# Mutating a minibinder against a thioredoxin

The starting design was a 93-residue minibinder that laid the edge of its β-sheet against a thioredoxin from a Deltaproteobacteria bacterium.

Target sequence: MSSNTLSFRCPSCGRINRVAPDRLDQSPTCGACHARLDVSGAPVHLDDDELERLVSRSPVPVLVDFYADWCGPCRMLAPTLEELGRRYAGRLIIAKVDTDRHPRTAQQLGVRGIPALYLYDGGRVVDQRTGVQSLAALEQMVRGRLAA

Starting binder: MARVRLVSVDEEGGIIVYRLIVETRNARFEFEIRQKPDGRRVVSIYMPRRDGEEPELGIMFSEEELREYAEEVSDEDLREAIEAVLRVIEELR

In silico complex, binder last:
């Protein structure tokens, strides 16, 4: 099957939608619930259950940022994740999980120190980084997992 | 022997923020201690790049996590810096 589609998570129901690149400017909607899709690549904010469903079902890699609102280093990383998401919209999903509000997955992974970045591919953690990362480091981290 | 210098104490929305410079024999670190209203603390470590460029790396730990990290870190300068900051934290109690 063609790999010339892009994948976006519905903000309303969480379903992964495939969209042809030439249809991104046509205000695509979710096939399940008809909510408008966000095709910008902006990071999505998830709780632990939403994260578990996303990483187990995503056809593209998922980079997860475990953070807290009042974490200075986490704020330094945020604009870098926004840019990464824009560059790879539809080929990479950026998820953010607030560990003060949703601690389960971070605890299960043994996260100590934030920001903590976990790259999922095929439902498995395939790479991990702790602390602030440059855009170049993040691109290198994900490059081997993106569809050509 | 780590030398700790308190640079500032600020308040941001009920959180007390202590900013510290810690100098060891071979390194200089910037630490930020944030104390939540309930008294719990988190500690951010910024690791400067060589030659005084802006900090290369930032990471935040809870106070408990920082104590655990100190036992595992192999870099002697970083360990000394963390231990010195933990003593400051004890003095803030």
């Amino acid at each position: 099957m063609s790999s010339n589609t892009l994948s976006f998570r519905c903000p309303s129901c969480g379903r992964i939608n495939r969209v042809a690149p030439d249809r991104l400017d046509q205000s695509p909607t979710c096939g399940a619930c008809h909510a408008r899709l966000d095709v910008s690549g902006a990071p999505v904010h998830l709780d632990d259950d939403e994260l578990e469903r996303l990483v187990s079902r995503s056809p593209v890699p998922v980079l997860v940022d475990f953070y807290a609102d009042w974490c200075g280093p986490c704020r330094m990383l945020a604009p870098t994740l926004e840019e990464l998401g824009r560059r790879y919209a539809g080929r990479l999903i950026i998820a953010k999980v607030d560990t003060d509000r949703h601690p389960r997955t971070a605890q299960q992974l043994g996260v100590r120190g934030i920001p903590a970045l976990y790259l999922y591919d095929g439902g498995r953690v395939v790479d991990q980084r702790t602390g602030v990362q440059s855009l170049a480091a993040l691109e290198q981290m994900v490059r081997g997992r993106l569809a050509a | 022997m780590a030398r700790v210098r308190l640079v500032s104490v600020d308040e941001e929305g009920g959180i007390i923020v202590y900013r510290l410079i810690v100098e060891t024999r071979n390194a200089r670190f910037e630490f930020e201690i944030r104390q939540k209203p309930d008294g719990r603390r988190v500690v951010s470590i910024y690791m400067p790049r060589r030659d005084g460029e802006e900090p290369e790396l930032g990471i935040m730990f809870s106070e408990e996590e920082l104590r655990e990290y100190a036992e595992e870190v192999s870099d002697e300068d970083l360990r000394e810096a963390i231990e010195a900051v933990l003593r400051v934290i004890e003095e803030l109690r």

All structures here were computed, and every statement about binding is a prediction from a modelled interface, not a measurement.

The binder's fifth strand made backbone hydrogen bonds from Gly58 to target Val132 and from Met60 to target Ile114. Neighbouring strands covered the target's Trp70, Pro73 and Met76, while glutamates on the first helix met its Arg112. Each design below mutated the binder and was compared with the incumbent, the best design up to that point.

## Met60Ala, Phe61Tyr and Glu65Gly

The first design changed methionine 60 to alanine, phenylalanine 61 to tyrosine and glutamate 65 to glycine, and the modelled interaction got stronger. Ala60 kept the backbone bond to target Ile114 and the contacts with Cys71 and Pro73, exchanging packing against Ile114 for packing against Trp70. Tyr61 lay against target Arg112 and Gly113 as phenylalanine had, while Gly65 gave up the glutamate's contacts with both.

A smaller residue at 60 may have let the strand settle more comfortably, but the three effects could not be separated. This design became the incumbent.

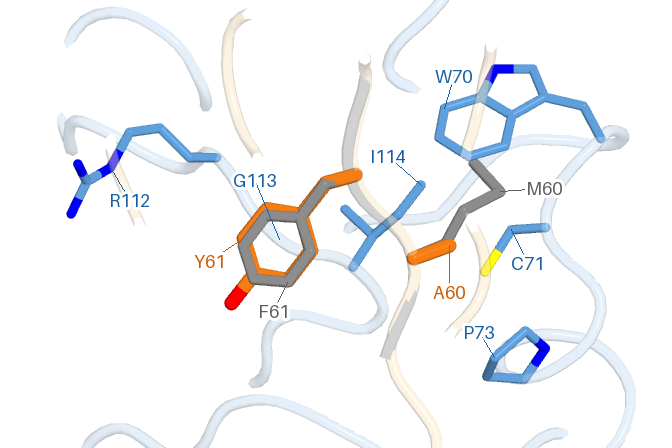
Met60Ala and Phe61Tyr near target Trp70, Cys71, Pro73 and Arg112 to Ile114, with old side chains gray, new ones orange and target residues blue. Dashes in these pictures mark polar contacts in a single prediction; only those that persist from model to model count as bonds in the text.

## Arg34Leu and Ala60Ile

Arginine 34 to leucine with alanine 60 to isoleucine ranked far lower. No reliable bound arrangement emerged, so there were no new contacts to inspect. Removing Arg34 from beside the target's like-charged Arg75 looked harmless, making crowding at 60 the likelier, though unproven, cause. The incumbent stayed.

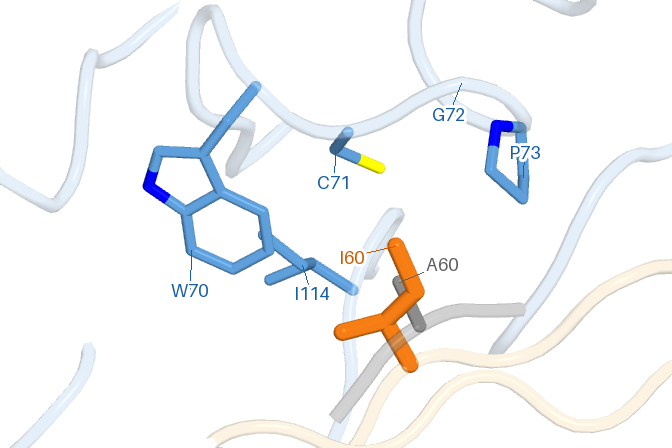
Ala60Ile beside target Trp70 to Pro73 and Ile114.

## Tyr69Phe

Tyrosine 69 to phenylalanine was predicted to be neutral. Either ring only grazed target Arg112, so the hydroxyl apparently contributed little. Binder Lys36 picked up a contact with target Trp70, but the mutation was not kept.

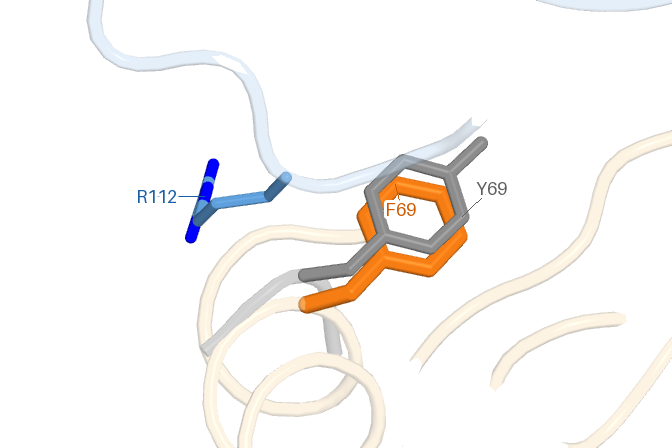
Tyr69Phe near target Arg112.

## Ala60Tyr

With alanine 60 to tyrosine alone, computed binding went down sharply, and the binder could not be placed with confidence. Alanine's methyl group had sat among target Trp70, Cys71 and Pro73, next to a backbone hydrogen bond. An aromatic ring probably could not fit there without prising the chains apart. Ala60 stayed.

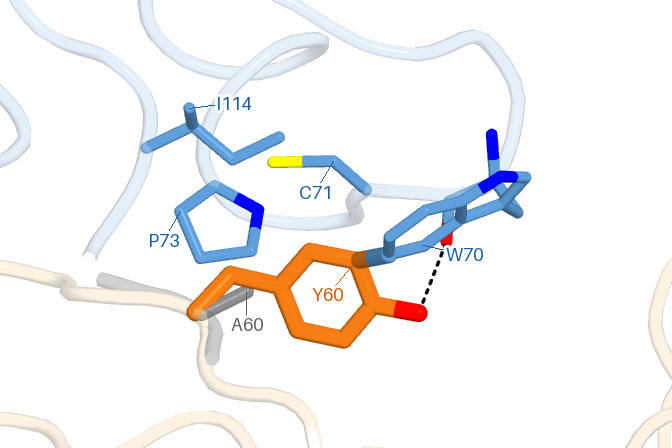
Ala60Tyr among target Trp70, Cys71, Pro73 and Ile114.

## Ser44Val and Ala60His

Serine 44 to valine plus alanine 60 to histidine was predicted to be strongly deleterious, leaving no trustworthy model of the complex. Both original residues had touched target Pro73. Another ring at 60 could explain the drop, so the design said little about Val44 itself. Both mutations were discarded.

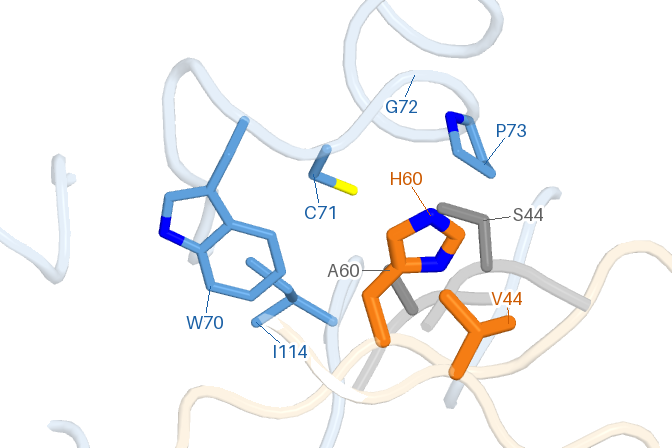
Ser44Val and Ala60His around target Trp70 to Pro73 and Ile114.

## Ala60Val

Alanine 60 to valine made the modelled interaction much weaker, again without a dependable placement, and was rejected. Size alone did not explain this, because the larger methionine had fitted in the starting design. Methionine is unbranched and flexible, whereas valine and isoleucine branch right beside the backbone, and tyrosine and histidine carry rigid rings. The site seemingly had no room for bulk that could not bend away.

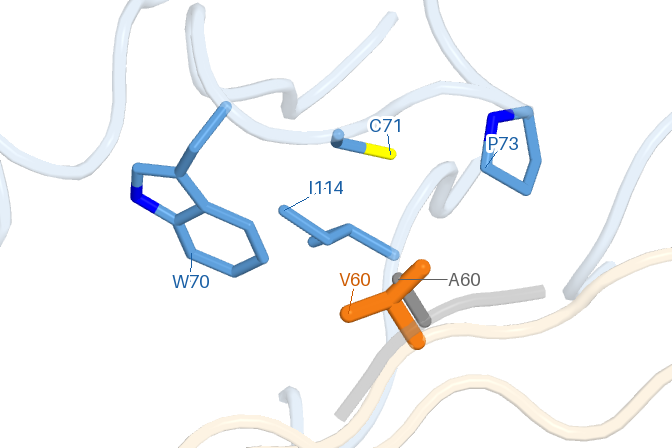
Ala60Val next to target Trp70, Cys71, Pro73 and Ile114.

## Val42Thr and Ser62Leu

When valine 42 to threonine was combined with serine 62 to leucine, the modelled interface improved. Thr42 touched target Trp70 as valine had. Ser62 had made no lasting contact, but Leu62 reached the same tryptophan, whose broad indole ring suits a nonpolar partner.

Binder Arg34 also no longer sat close to target Arg75. Either the added packing or reduced repulsion could have helped, and both mutations were carried forward.

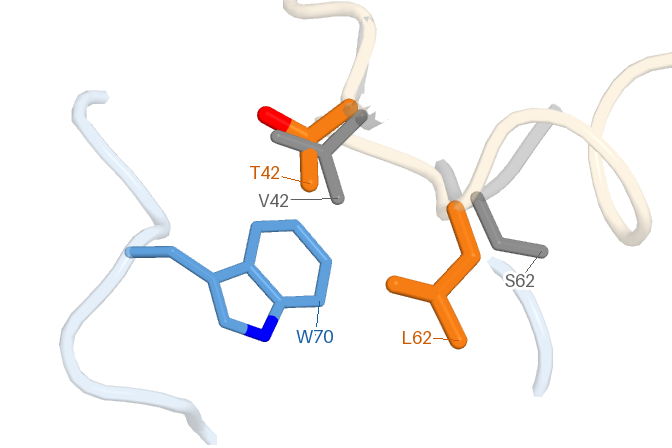
Val42Thr and Ser62Leu beside target Trp70.

## Ile59Phe and Tyr61Phe

Isoleucine 59 to phenylalanine together with tyrosine 61 to phenylalanine ranked lower. Phe59 still met target Thr130 and Gly131 but lost isoleucine's contact with Gly113, while Phe61 kept the tyrosine's partners. A poorer fit at 59 was plausible, although the missing hydroxyl at 61 could also have mattered. The incumbent stood.

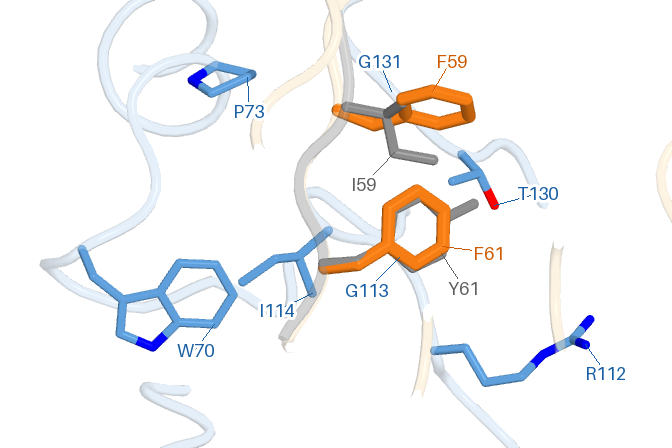
Ile59Phe and Tyr61Phe with target residues including Arg112, Gly113, Thr130 and Gly131.

## Lys36Met

Lysine 36 to methionine sent computed binding up. In the incumbent, the lysine had no persistent target contact, whereas methionine rested against target Trp70. A chain of similar reach without the charge probably made a better cover for the indole.

Binder Arg40 also gained a salt bridge to target Asp100, and Arg34 returned to the vicinity of target Arg75, so that like-charge pairing was evidently tolerable. Met36 joined the incumbent.

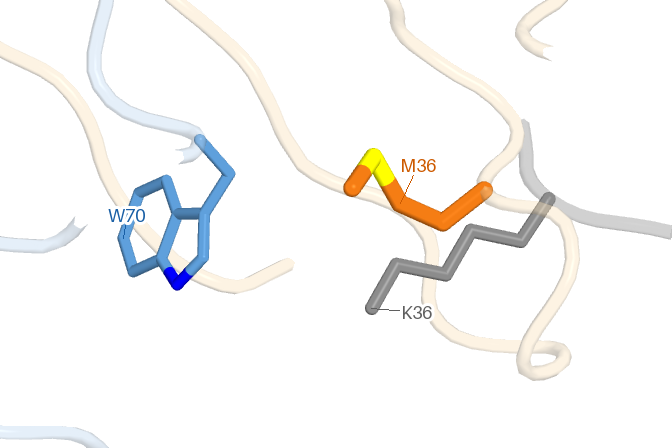
Lys36Met beside target Trp70.

## Thr42Ala and Pro55Tyr

Threonine 42 to alanine with proline 55 to tyrosine was predicted to be beneficial. Ala42 still touched target Trp70, and Tyr55, in a loop, took over proline's contact with target Met76. Elsewhere, binder Arg34 gained packing against Trp70 and Glu54 lost it against target Ser134.

Aromatic rings pair well with methionine, and a smaller residue at 42 may have made room around the tryptophan, but neither mutation was tested alone. The pair formed the new incumbent.

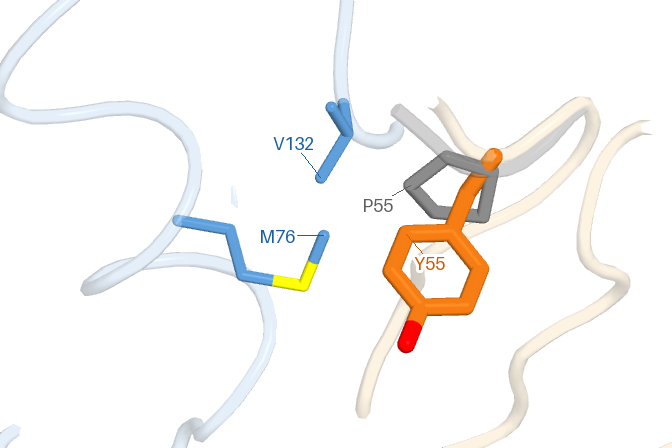
Pro55Tyr near target Met76 and Val132.

## Tyr61Ala

On changing tyrosine 61 to alanine, the modelled interface deteriorated. The ring had lain against target Arg112 and Gly113, but alanine merely brushed them and Trp70. Binder Arg34 also lost its contact with Trp70, and Ile59 its contact with target Gly131. The ring therefore seemed to steady the surrounding interface as well as cover its own patch. Tyr61 was retained.

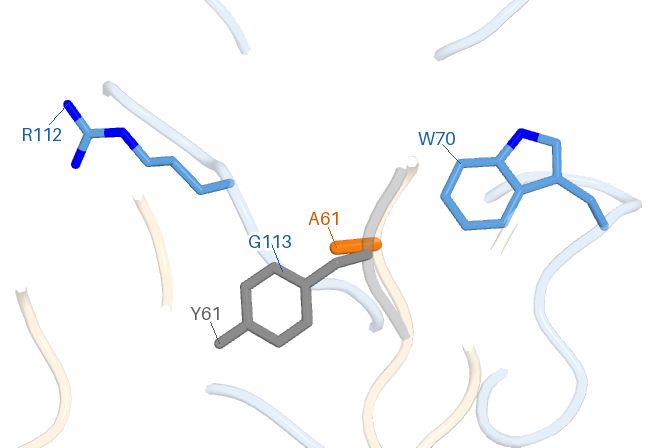
Tyr61Ala with target Trp70, Arg112 and Gly113.

## Asp51Asn and Glu64Arg

Aspartate 51 to asparagine and glutamate 64 to arginine left computed binding about level. Neither position held a target contact before or after, which may be why the shift towards positive charge mattered little. Neither was adopted.

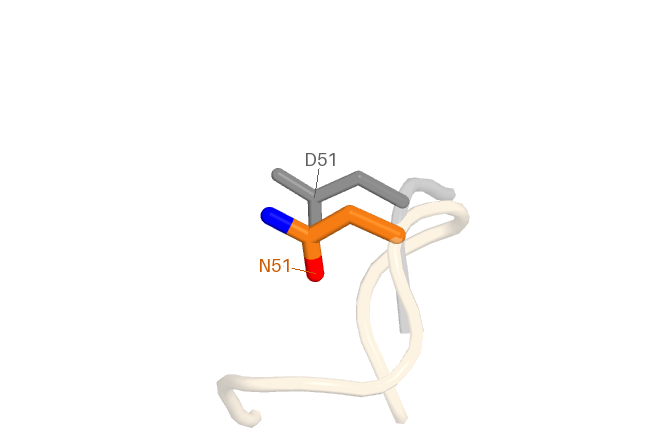
Asp51Asn, with no target residue close enough to draw.

## Met36Leu and Glu72Gln

Methionine 36 to leucine with glutamate 72 to glutamine ranked about the same. Leu36 preserved the packing on target Trp70, suggesting that another nonpolar side chain could serve. Gln72 lost the salt bridge to target Arg112, perhaps cheaply because binder Glu68 also paired with that arginine. The incumbent was unchanged.

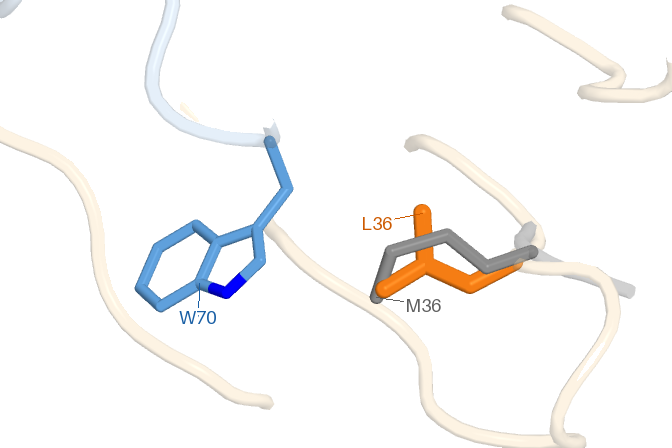
Met36Leu against target Trp70.

## Ile21Glu, Gln35Arg and Glu56Val

Isoleucine 21 to glutamate, glutamine 35 to arginine and glutamate 56 to valine were together predicted to be neutral. None of these strand positions engaged the target consistently in either form, and the mutations were dropped.

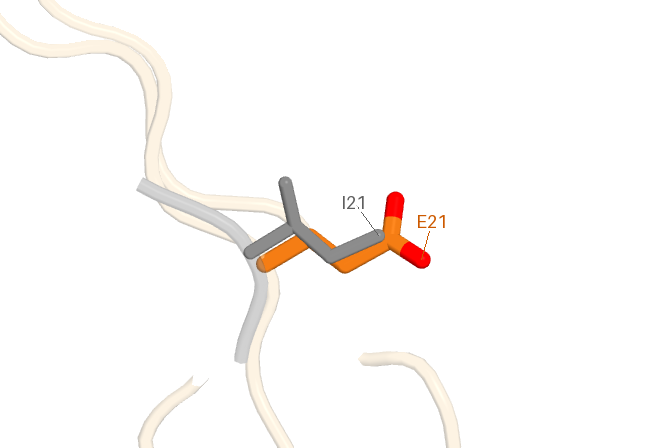
Ile21Glu, with no target residue within drawing range.

## Glu80Ala

Glutamate 80 to alanine barely altered the modelled interaction. This site on the second helix neither lost nor gained a target contact, and the incumbent kept its glutamate.

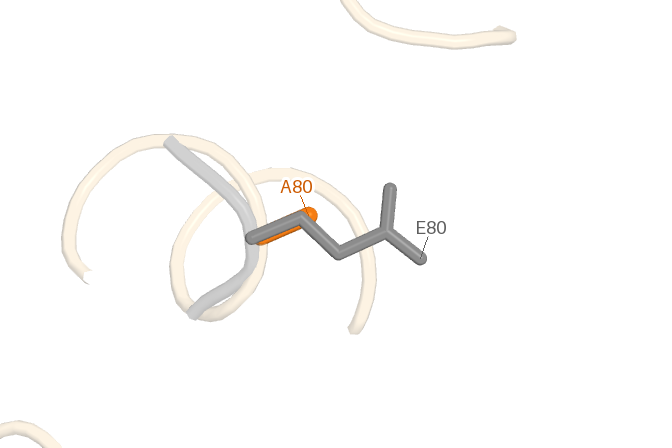
Glu80Ala, too far from the target for any of its residues to appear.

## Ile15Thr and Phe29Tyr

With isoleucine 15 to threonine and phenylalanine 29 to tyrosine, the ranking hardly moved. Both added hydroxyl groups at strand positions without stable target contacts, and neither was carried forward.

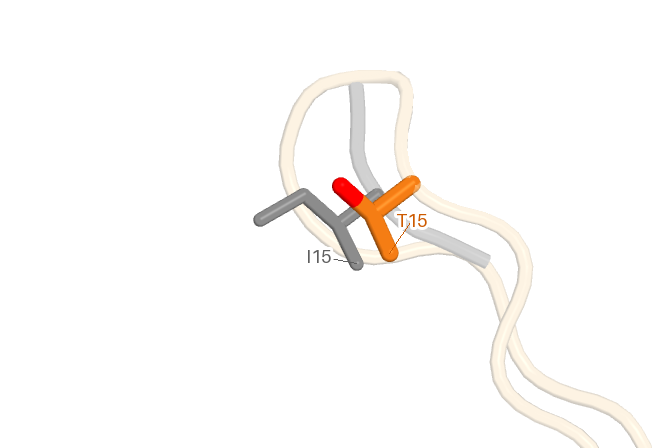
Ile15Thr, with no target residue near enough to show.

## Arg41Phe

Arginine 41 to phenylalanine made no appreciable difference to computed binding and was not kept. Although flanked by interface residues, position 41 found no regular partner with either side chain, consistent with the way strand side chains alternate between faces.

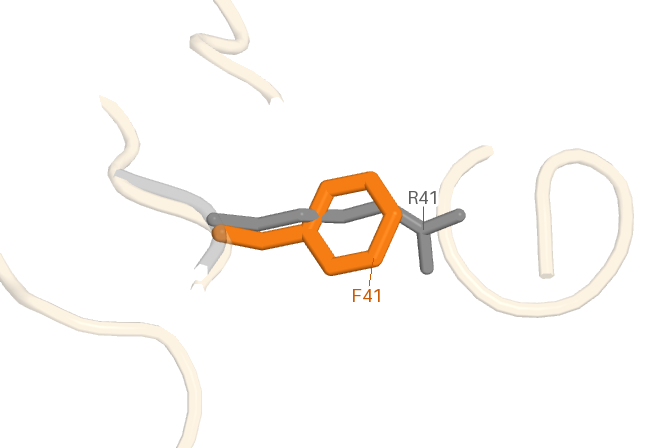
Arg41Phe, with no nearby target residue to draw.

## What the predictions favor

The best design was the incumbent established by Thr42Ala and Pro55Tyr. It ranked far higher than the start, with a confidently modelled interface, and carried Met36, Ala42, Tyr55, Ala60, Tyr61, Leu62 and Gly65.

Final binder: MARVRLVSVDEEGGIIVYRLIVETRNARFEFEIRQMPDGRRAVSIYMPRRDGEEYELGIAYLEEGLREYAEEVSDEDLREAIEAVLRVIEELR

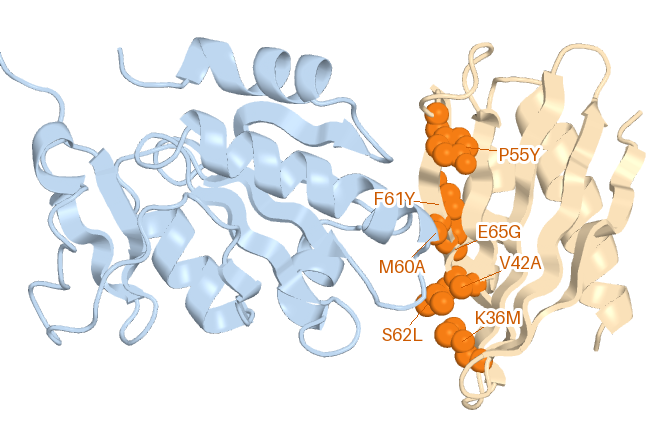
The final complex, with the target pale blue, the binder pale orange and side chains that differ from the start as orange spheres.

The predictions favored an edge strand bonded through its backbone at binder positions 58 and 60 to target Val132 and Ile114. Along it, the preferred combination was isoleucine at 59, alanine at 60 and an aromatic ring at 61 over target Arg112 and Gly113.

Target Trp70 was best served by nonpolar cover from methionine or leucine at 36, leucine at 62 and alanine at 42. Binder Ser44, Tyr46 and Tyr55 covered the target's Pro73 and Met76 patch. Salt bridges to target Asp100 and Arg112 completed the interface, although the one from binder Glu72 appeared dispensable.

Mutations away from the interface offered no predicted gain. The things to avoid were trimming position 61 to alanine, possibly phenylalanine at 59 and, above all, a branched or ring-bearing side chain at 60.